# A minibinder against a DUF971 domain-containing protein

The binder covered a surface of the DUF971 domain-containing protein formed by two strands and their adjoining loops, where hydrophobic side chains lay among charged ones. The starting design, a 68-residue minibinder, met this surface mainly through its third helix.

Target sequence: MCAPCLHGASEIVGATHMTETSPASTPTDIEMDTRGRRLRFVWADGRRSDYDWEYLRWRCPCATCSGEGEFAGELKDRTELQPEEIEMVDIELVGRYAVKPIWRNGHDTGLYTFRNLRALAEMDNLLS

Starting binder sequence: LEELRRRFIARYPQVAARVRSEEDEEAFRMFLISLRLKLGANGGRGEARLMEEMIRRNPDFRERFLAA

Here is the predicted structure of the unmutated complex.
């Protein structure tokens, strides 16, 4: 544990914003594979990650799905998703930091930051 | 994405002269990634039409890279 790193928030205030865009979490390409039902990233550090659409839907970060405060989120106790909930019909780039999938049932509130997507890929061994 | 970049510049050659700074490069890359996402959503079809549509729907891109 590094105590000087905690005070480094002032020294790295701008870097905090920039570390969210490190090469490992900076995409150089994003591809939607509709036939394979995948979303694919190439990262600036040369790694690649590949996300199944249902995998992403279960991990939607929006407050309704994942919860906020005492609200546990609507997906907490679900054991399955309906076909219209896992059909990605479109996807939008948001700013330079995230993508927003648009699902067939109309759900479009999940903002998946590149940092979050990279972290998911590292945690669940989706990098190649 | 490099191939898509080449095809876009072949169709709109004025863009090459307008990509001068690191910020221009990043803005262009983000536009191309958006285009690639739309191409994927459309099964890879209609590239020229999607280019036209995305230019029409992106006034900041037009101003930055295509304005006379």
């Amino acid at each position: 544990m590094c105590a000087p790193c905690l005070h480094g928030a002032s020294e790295i205030v701008g870097a905090t914003h920039m570390t969210e865009t490190s090469p490992a979490s900076t995409p150089t390409d994003i591809e939607m594979d509709t036939r394979g039902r995948r979303l694919r990233f190439v990262w600036a550090d040369g790694r690649r990650s590949d996300y199944d659409w249902e995998y992403l839907r279960w991990r939607c970060p929006c407050a309704t799905c994942s919860g906020e405060g005492e609200f546990a989120g609507e997906l907490k106790d679900r054991t399955e998703l309906q076909p219209e909930e896992i059909e990605m019909v479109d996807i939008e780039l948001v700013g330079r930091y995230a993508v927003k999938p648009i699902w067939r049932n109309g759900h479009d509130t999940g903002l998946y930051t590149f940092r979050n997507l990279r972290a998911l890929a590292e945690m669940d061994n989706l990098l190649s | 994405l490099e191939e898509l970049r080449r095809r876009f510049i072949a169709r709109y050659p004025q863009v090459a002269a307008r990509v001068r700074s690191e910020e221009d490069e990043e803005a262009f890359r983000m536009f191309l990634i958006s285009l690639r996402l739309k191409l994927g959503a459309n099964g890879g079809r209609g590239e020229a039409r999607l280019m036209e549509e995305m230019i029409r729907r992106n006034p900041d891109f037009r101003e930055r890279f295509l304005a006379a």

All structures and changes in binding described here came from computation rather than experiment. Each round made one mutation in the parent, meaning the best design up to that point.

## The helix and its charged flanks

In round 1, predicted affinity was lost as a result of the binder mutation Glu26Lys. The glutamate had packed against target Arg96 and formed a salt bridge with it, whereas the lysine only grazed that residue. Replacing an attractive charge pair with two positive charges probably explained the loss, which a new hydrogen bond from binder Arg29 to the backbone of target Thr28 did not offset.

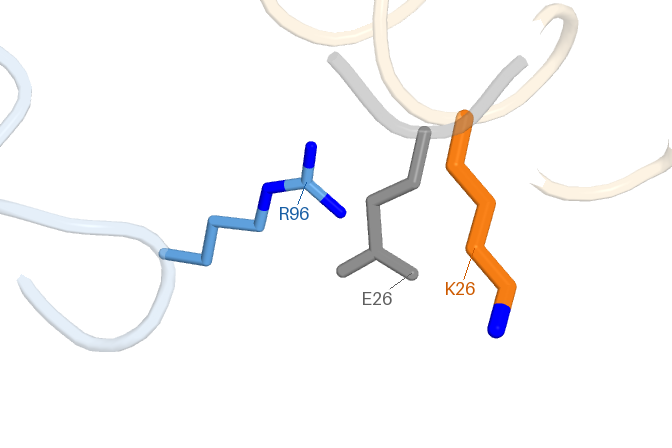
Binder Glu26Lys is shown with target Arg96, with the old side chain in gray, the new one in orange and the target residue in blue. Here and below, any dashes link polar atoms that lie close in one sampled model; the discussion ignores those that don't recur across predictions.

Next to the parent, the Ile33Gln variant of round 2 was predicted to bind far worse. The isoleucine had rested against target Asp29 and Ile30. With glutamine, the binder adopted a different pose, and the new side chain lay against target Arg59. A polar amide was presumably a poor substitute for the hydrophobic contact that had helped hold the helix in place.

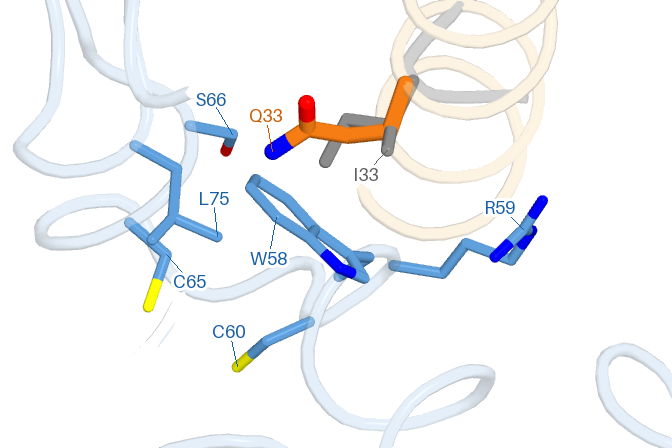
Binder Ile33Gln is shown with target Trp58, Arg59, Cys60 and nearby residues, with the old binder laid onto the new pose.

When Arg29Ser was applied in round 3, modelled binding remained about the same. Binder Arg29 had only brushed target Thr28, and the serine made no lasting contact, so there was apparently little to lose. The parent kept its arginine.

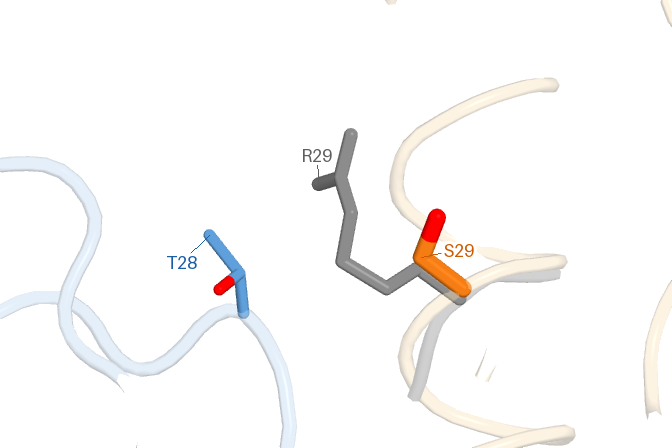
Binder Arg29Ser is shown with target Thr28.

Following Lys38Asp in round 4, the binder was expected to hold the target far less tightly. The lysine had formed a salt bridge with target Asp90, and the aspartate put a negative charge close to that same carboxylate. Attraction had probably become repulsion.

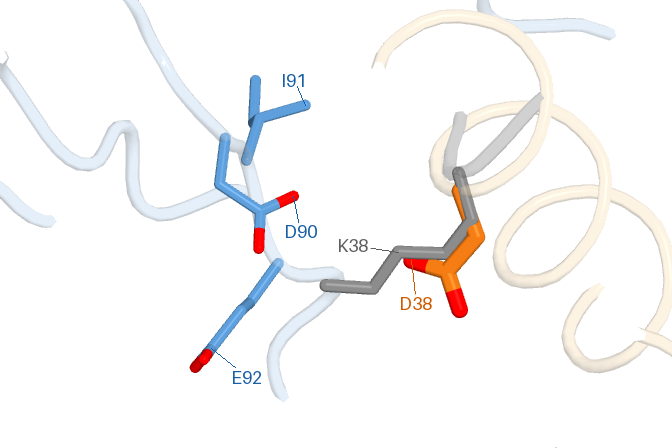
Binder Lys38Asp is shown with target Asp90, Ile91 and Glu92.

In the presence of Ser34Tyr, in round 5, computed binding appeared diminished. The serine had made only glancing contact with target Leu93. The tyrosine packed against target Glu92 and Leu93 and hydrogen-bonded to Glu92, while binder Lys38 gained a hydrogen bond to the backbone of target Ile91. These added contacts did not explain the decline, and the starting design remained the parent.

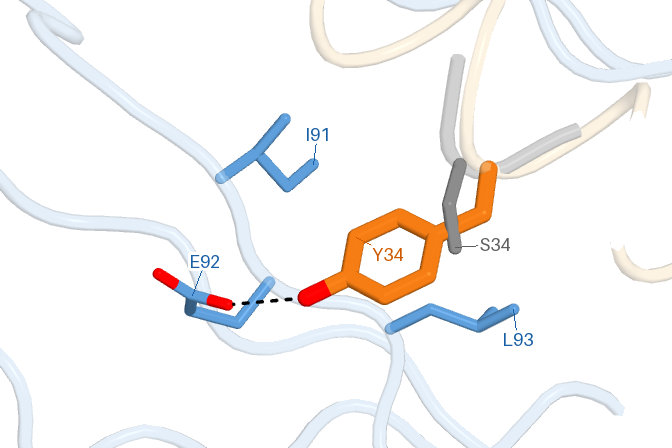
Binder Ser34Tyr is shown with target Ile91, Glu92 and Leu93.

## Along the two target strands

In round 6, predicted affinity was gained as a result of Gly40Asn. The glycine had made a hydrogen bond through its backbone to target Thr34. The asparagine instead packed against target Met32 and hydrogen-bonded to its backbone. Elsewhere, binder Lys38 added a salt bridge to target Glu92, and binder Arg36 stopped packing against target Asp29 and Glu31. A side-chain amide can pair with the exposed backbone groups of a strand, which plausibly accounted for the gain. This variant became the parent.

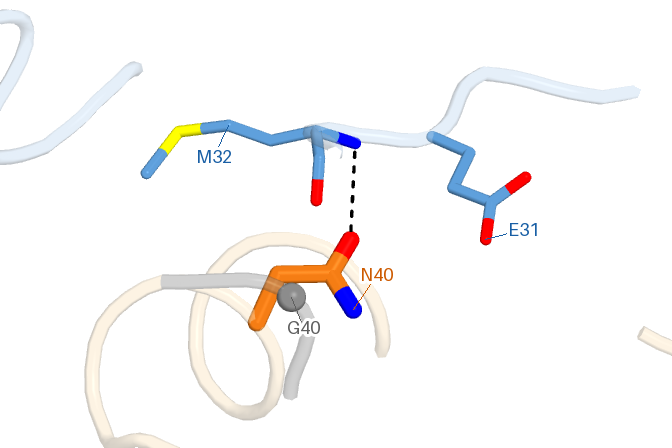
Binder Gly40Asn is shown with target Glu31 and Met32.

Compared with this new parent, the Ile33Phe variant of round 7 was modelled as binding far worse. The isoleucine had contacted target Asp29, Ile30 and Leu93; the ring kept the first two and reached Pro27 and Thr28 in place of Leu93. Binder Leu1 and Arg29 lost their packing against target Asp29 and Thr28, respectively, and binder Lys38 lost its bridge to target Glu92. The larger ring may have fitted only by disturbing the surrounding interface.

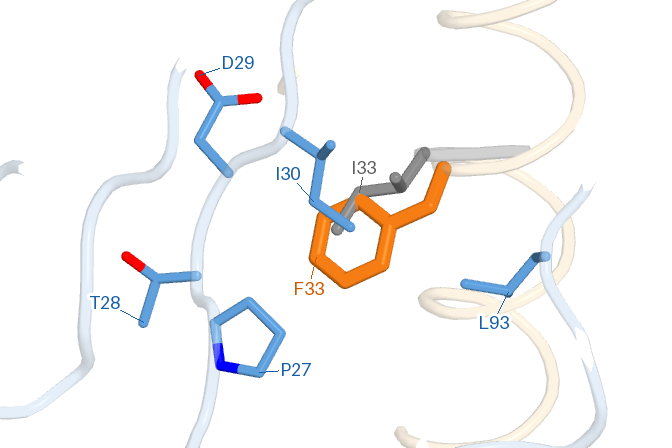
Binder Ile33Phe is shown with target Pro27, Thr28, Asp29, Ile30 and Leu93.

When Lys38His was introduced in round 8, binding was predicted to weaken. The lysine had bridged to both target Asp90 and Glu92, but the histidine found no stable partner. Other contacts shifted, with binder Met30 leaving target Arg96 for Phe114. Shorter and mostly uncharged, histidine probably forfeited the attraction without adding repulsion, consistent with a milder penalty than aspartate had incurred.

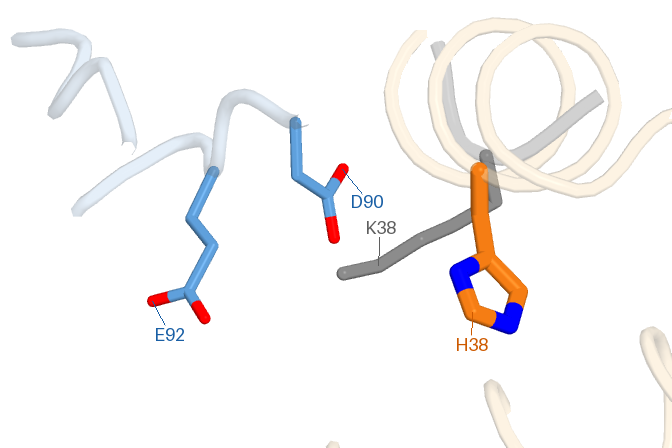
Binder Lys38His is shown with target Asp90 and Glu92.

Round 9 repeated Ser34Tyr, now alongside Asn40, and following this mutation the binder was again expected to bind less tightly. The serine had packed against target Leu93, and the tyrosine added Glu92. Binder Arg36 and Lys38 gained hydrogen bonds to the target backbone, but Lys38 lost its bridge to target Glu92, and binder Leu1 and Ile33 lost contact with target Asp29 and Leu93, respectively. A decline in both backgrounds suggested that bulk at this position interfered with the seating of the helix.

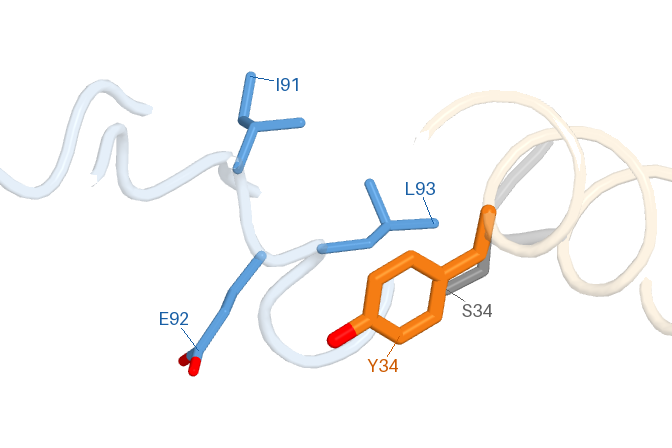
Binder Ser34Tyr is shown beside target Ile91, Glu92 and Leu93.

With Asn40Phe present in round 10, computed binding appeared greatly diminished. The phenylalanine lay against target Glu31 and Met32, but its ring could not replace the asparagine's hydrogen bond to the Met32 backbone. Binder Met30 also lost contact with target Arg96, while binder Arg36 gained a bond to the backbone of target Ile30. The site seemed to suit a compact polar group better than a large hydrophobic one.

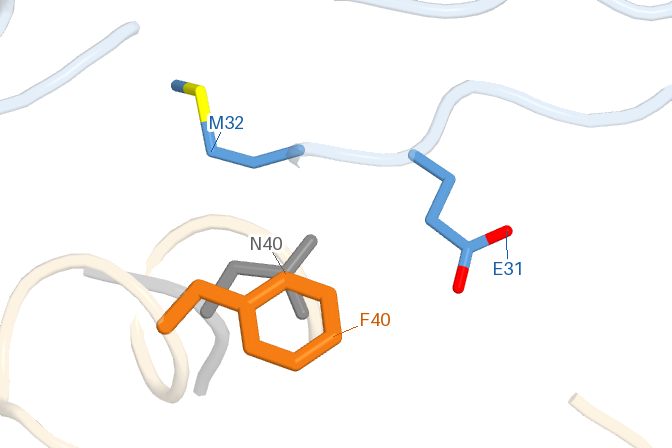
Binder Asn40Phe is shown with target Glu31 and Met32.

## The Arg96 loop and the strand around target Ile30

In round 11, Ala27Tyr resulted in no clear gain or loss of predicted affinity. Both side chains merely skimmed target Arg96, suggesting a peripheral position. The bridge from binder Lys38 to target Glu92 disappeared without evident cost. The mutation was not carried forward.

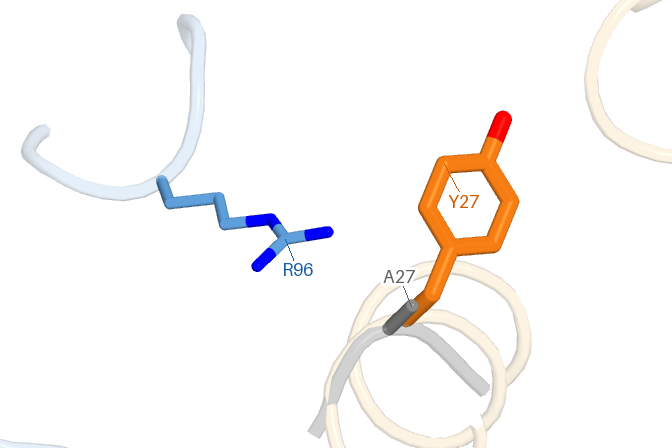
Binder Ala27Tyr is shown with target Arg96.

Next to the parent, the Arg36Gln variant of round 12 was predicted to bind better. The arginine had formed a salt bridge with target Asp29. The glutamine kept that partner through a hydrogen bond and also bonded to the backbone of target Ile30. The shorter, neutral amide probably matched the geometry of this strand well enough to outweigh the lost charge pair. The variant, carrying both Gln36 and Asn40, became the parent.

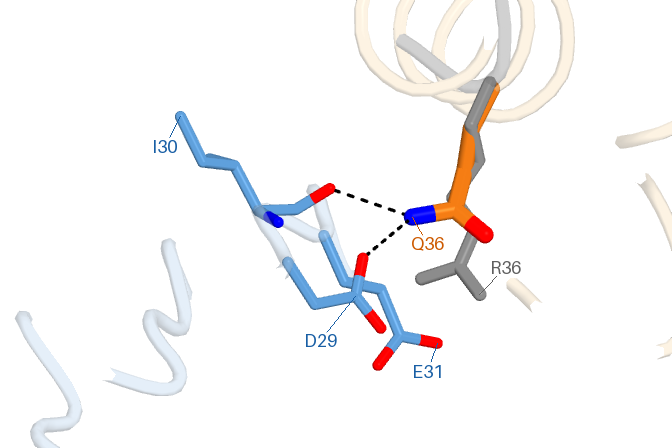
Binder Arg36Gln is shown with target Asp29, Ile30 and Glu31.

## The center of the interface

When Leu37Val was applied in round 13, modelled binding weakened sharply. The leucine had packed against target Ile30, Glu31 and Ile91, spanning both strands. The valine variant could not be placed reliably on the target, so its contacts were uncertain. Valine is shorter and less favorable in a helix, and either property may have contributed.

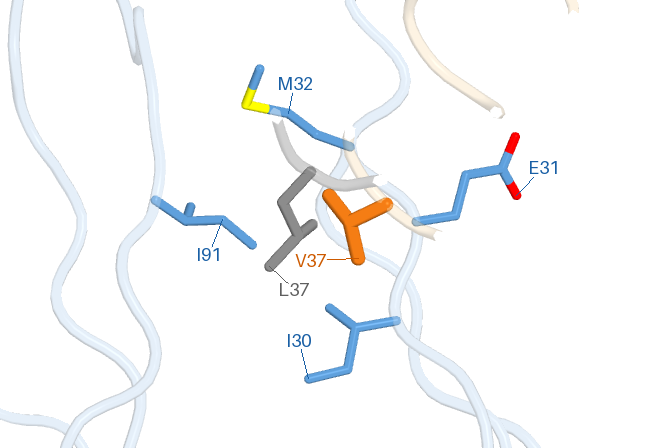
Binder Leu37Val is shown with target Ile30, Glu31, Met32 and Ile91.

Following Ser34Asp in round 14, the binder was expected to bind much less tightly. The serine had scarcely reached target Leu93 in this parent, whereas the aspartate pressed against it. Holding a carboxylate against a hydrophobic side chain, on a strand already bearing acidic residues, was probably costly. Together with the tyrosine results, this pointed to a preference for a small, neutral residue.

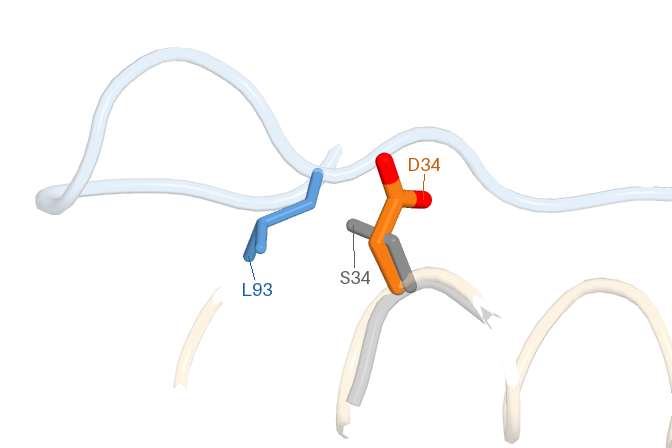
Binder Ser34Asp is shown with target Leu93.

In the presence of Leu37Asn, in round 15, computed binding appeared severely reduced. The asparagine exchanged the leucine's packing for hydrogen bonds to the backbone of target Ile30 and Met32. Binder Gln36 and Asn40 lost their own bonds to those residues, and Gln36 also released target Asp29, although binder Met30 gained contact with target Phe114. The new amide apparently competed with its neighbors while, like valine, failing to replace the leucine's hydrophobic reach.

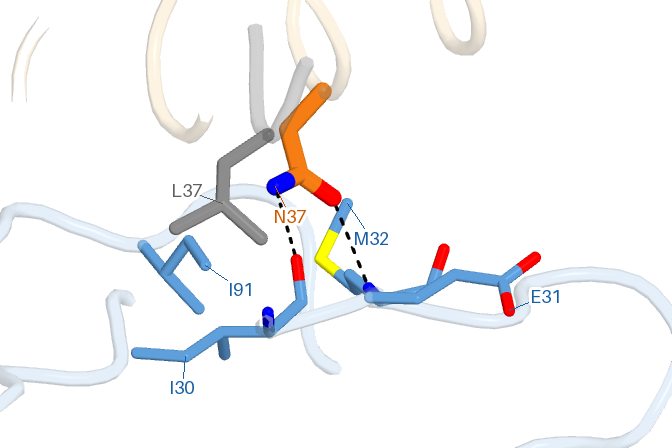
Binder Leu37Asn is shown with target Ile30, Glu31, Met32 and Ile91.

In round 16, much predicted affinity was lost as a result of Ile33Leu. Both isomers packed against target Asp29 and Ile30, and the only contact lost was between binder Leu37 and target Glu31, which hardly explained so large a decline. Since glutamine and phenylalanine had also fared badly, the particular branched shape of isoleucine may have mattered.

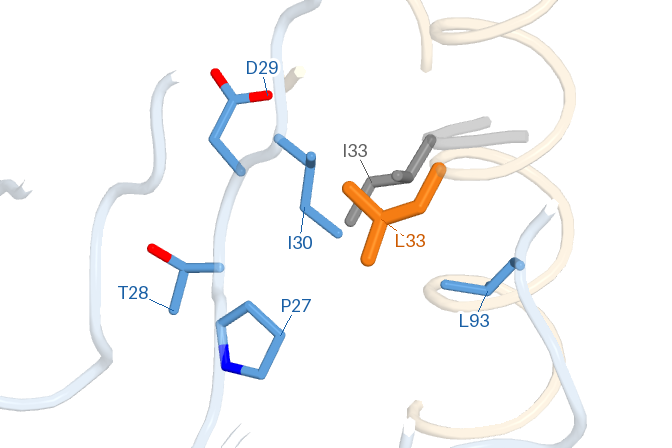
Binder Ile33Leu is shown with target Pro27, Thr28, Asp29, Ile30 and Leu93.

## The interface as a whole

The best design was that of round 12, combining Gly40Asn and Arg36Gln. It was predicted to bind far better than the starting design, and its interface was modelled with confidence.

Final binder sequence: LEELRRRFIARYPQVAARVRSEEDEEAFRMFLISLQLKLNANGGRGEARLMEEMIRRNPDFRERFLAA

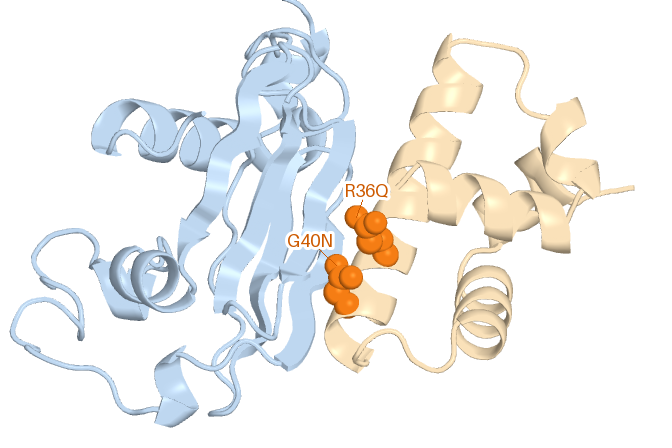
The final complex is shown with the target in pale blue, the binder in pale orange and the side chains introduced by Arg36Gln and Gly40Asn as orange spheres.

The predictions favored a helix with a closely fitted aliphatic center: binder Ile33 against target Asp29 and Ile30, and binder Leu37 spanning target Ile30 and Ile91. Beside this center they favored neutral amides, binder Gln36 and Asn40, hydrogen-bonded to the backbone of target Ile30 and Met32. On the flanks they favored complementary charges, with binder Glu26 facing target Arg96 and binder Lys38 facing target Asp90. Binder Met30 packed against target Leu93 and Arg96 but was never varied, and binder positions 27 and 29 each tolerated the one substitution tried.

The predictions disfavored reversing either flanking charge, replacing binder Lys38 with histidine, placing an aromatic ring at binder position 40, or exchanging the small Ser34 for a bulky or acidic residue. At binder positions 33 and 37, they disfavored even conservative substitutions. Added contacts alone did not ensure better predicted binding; the gains came with amides that engaged the target backbone while the hydrophobic center stayed in place.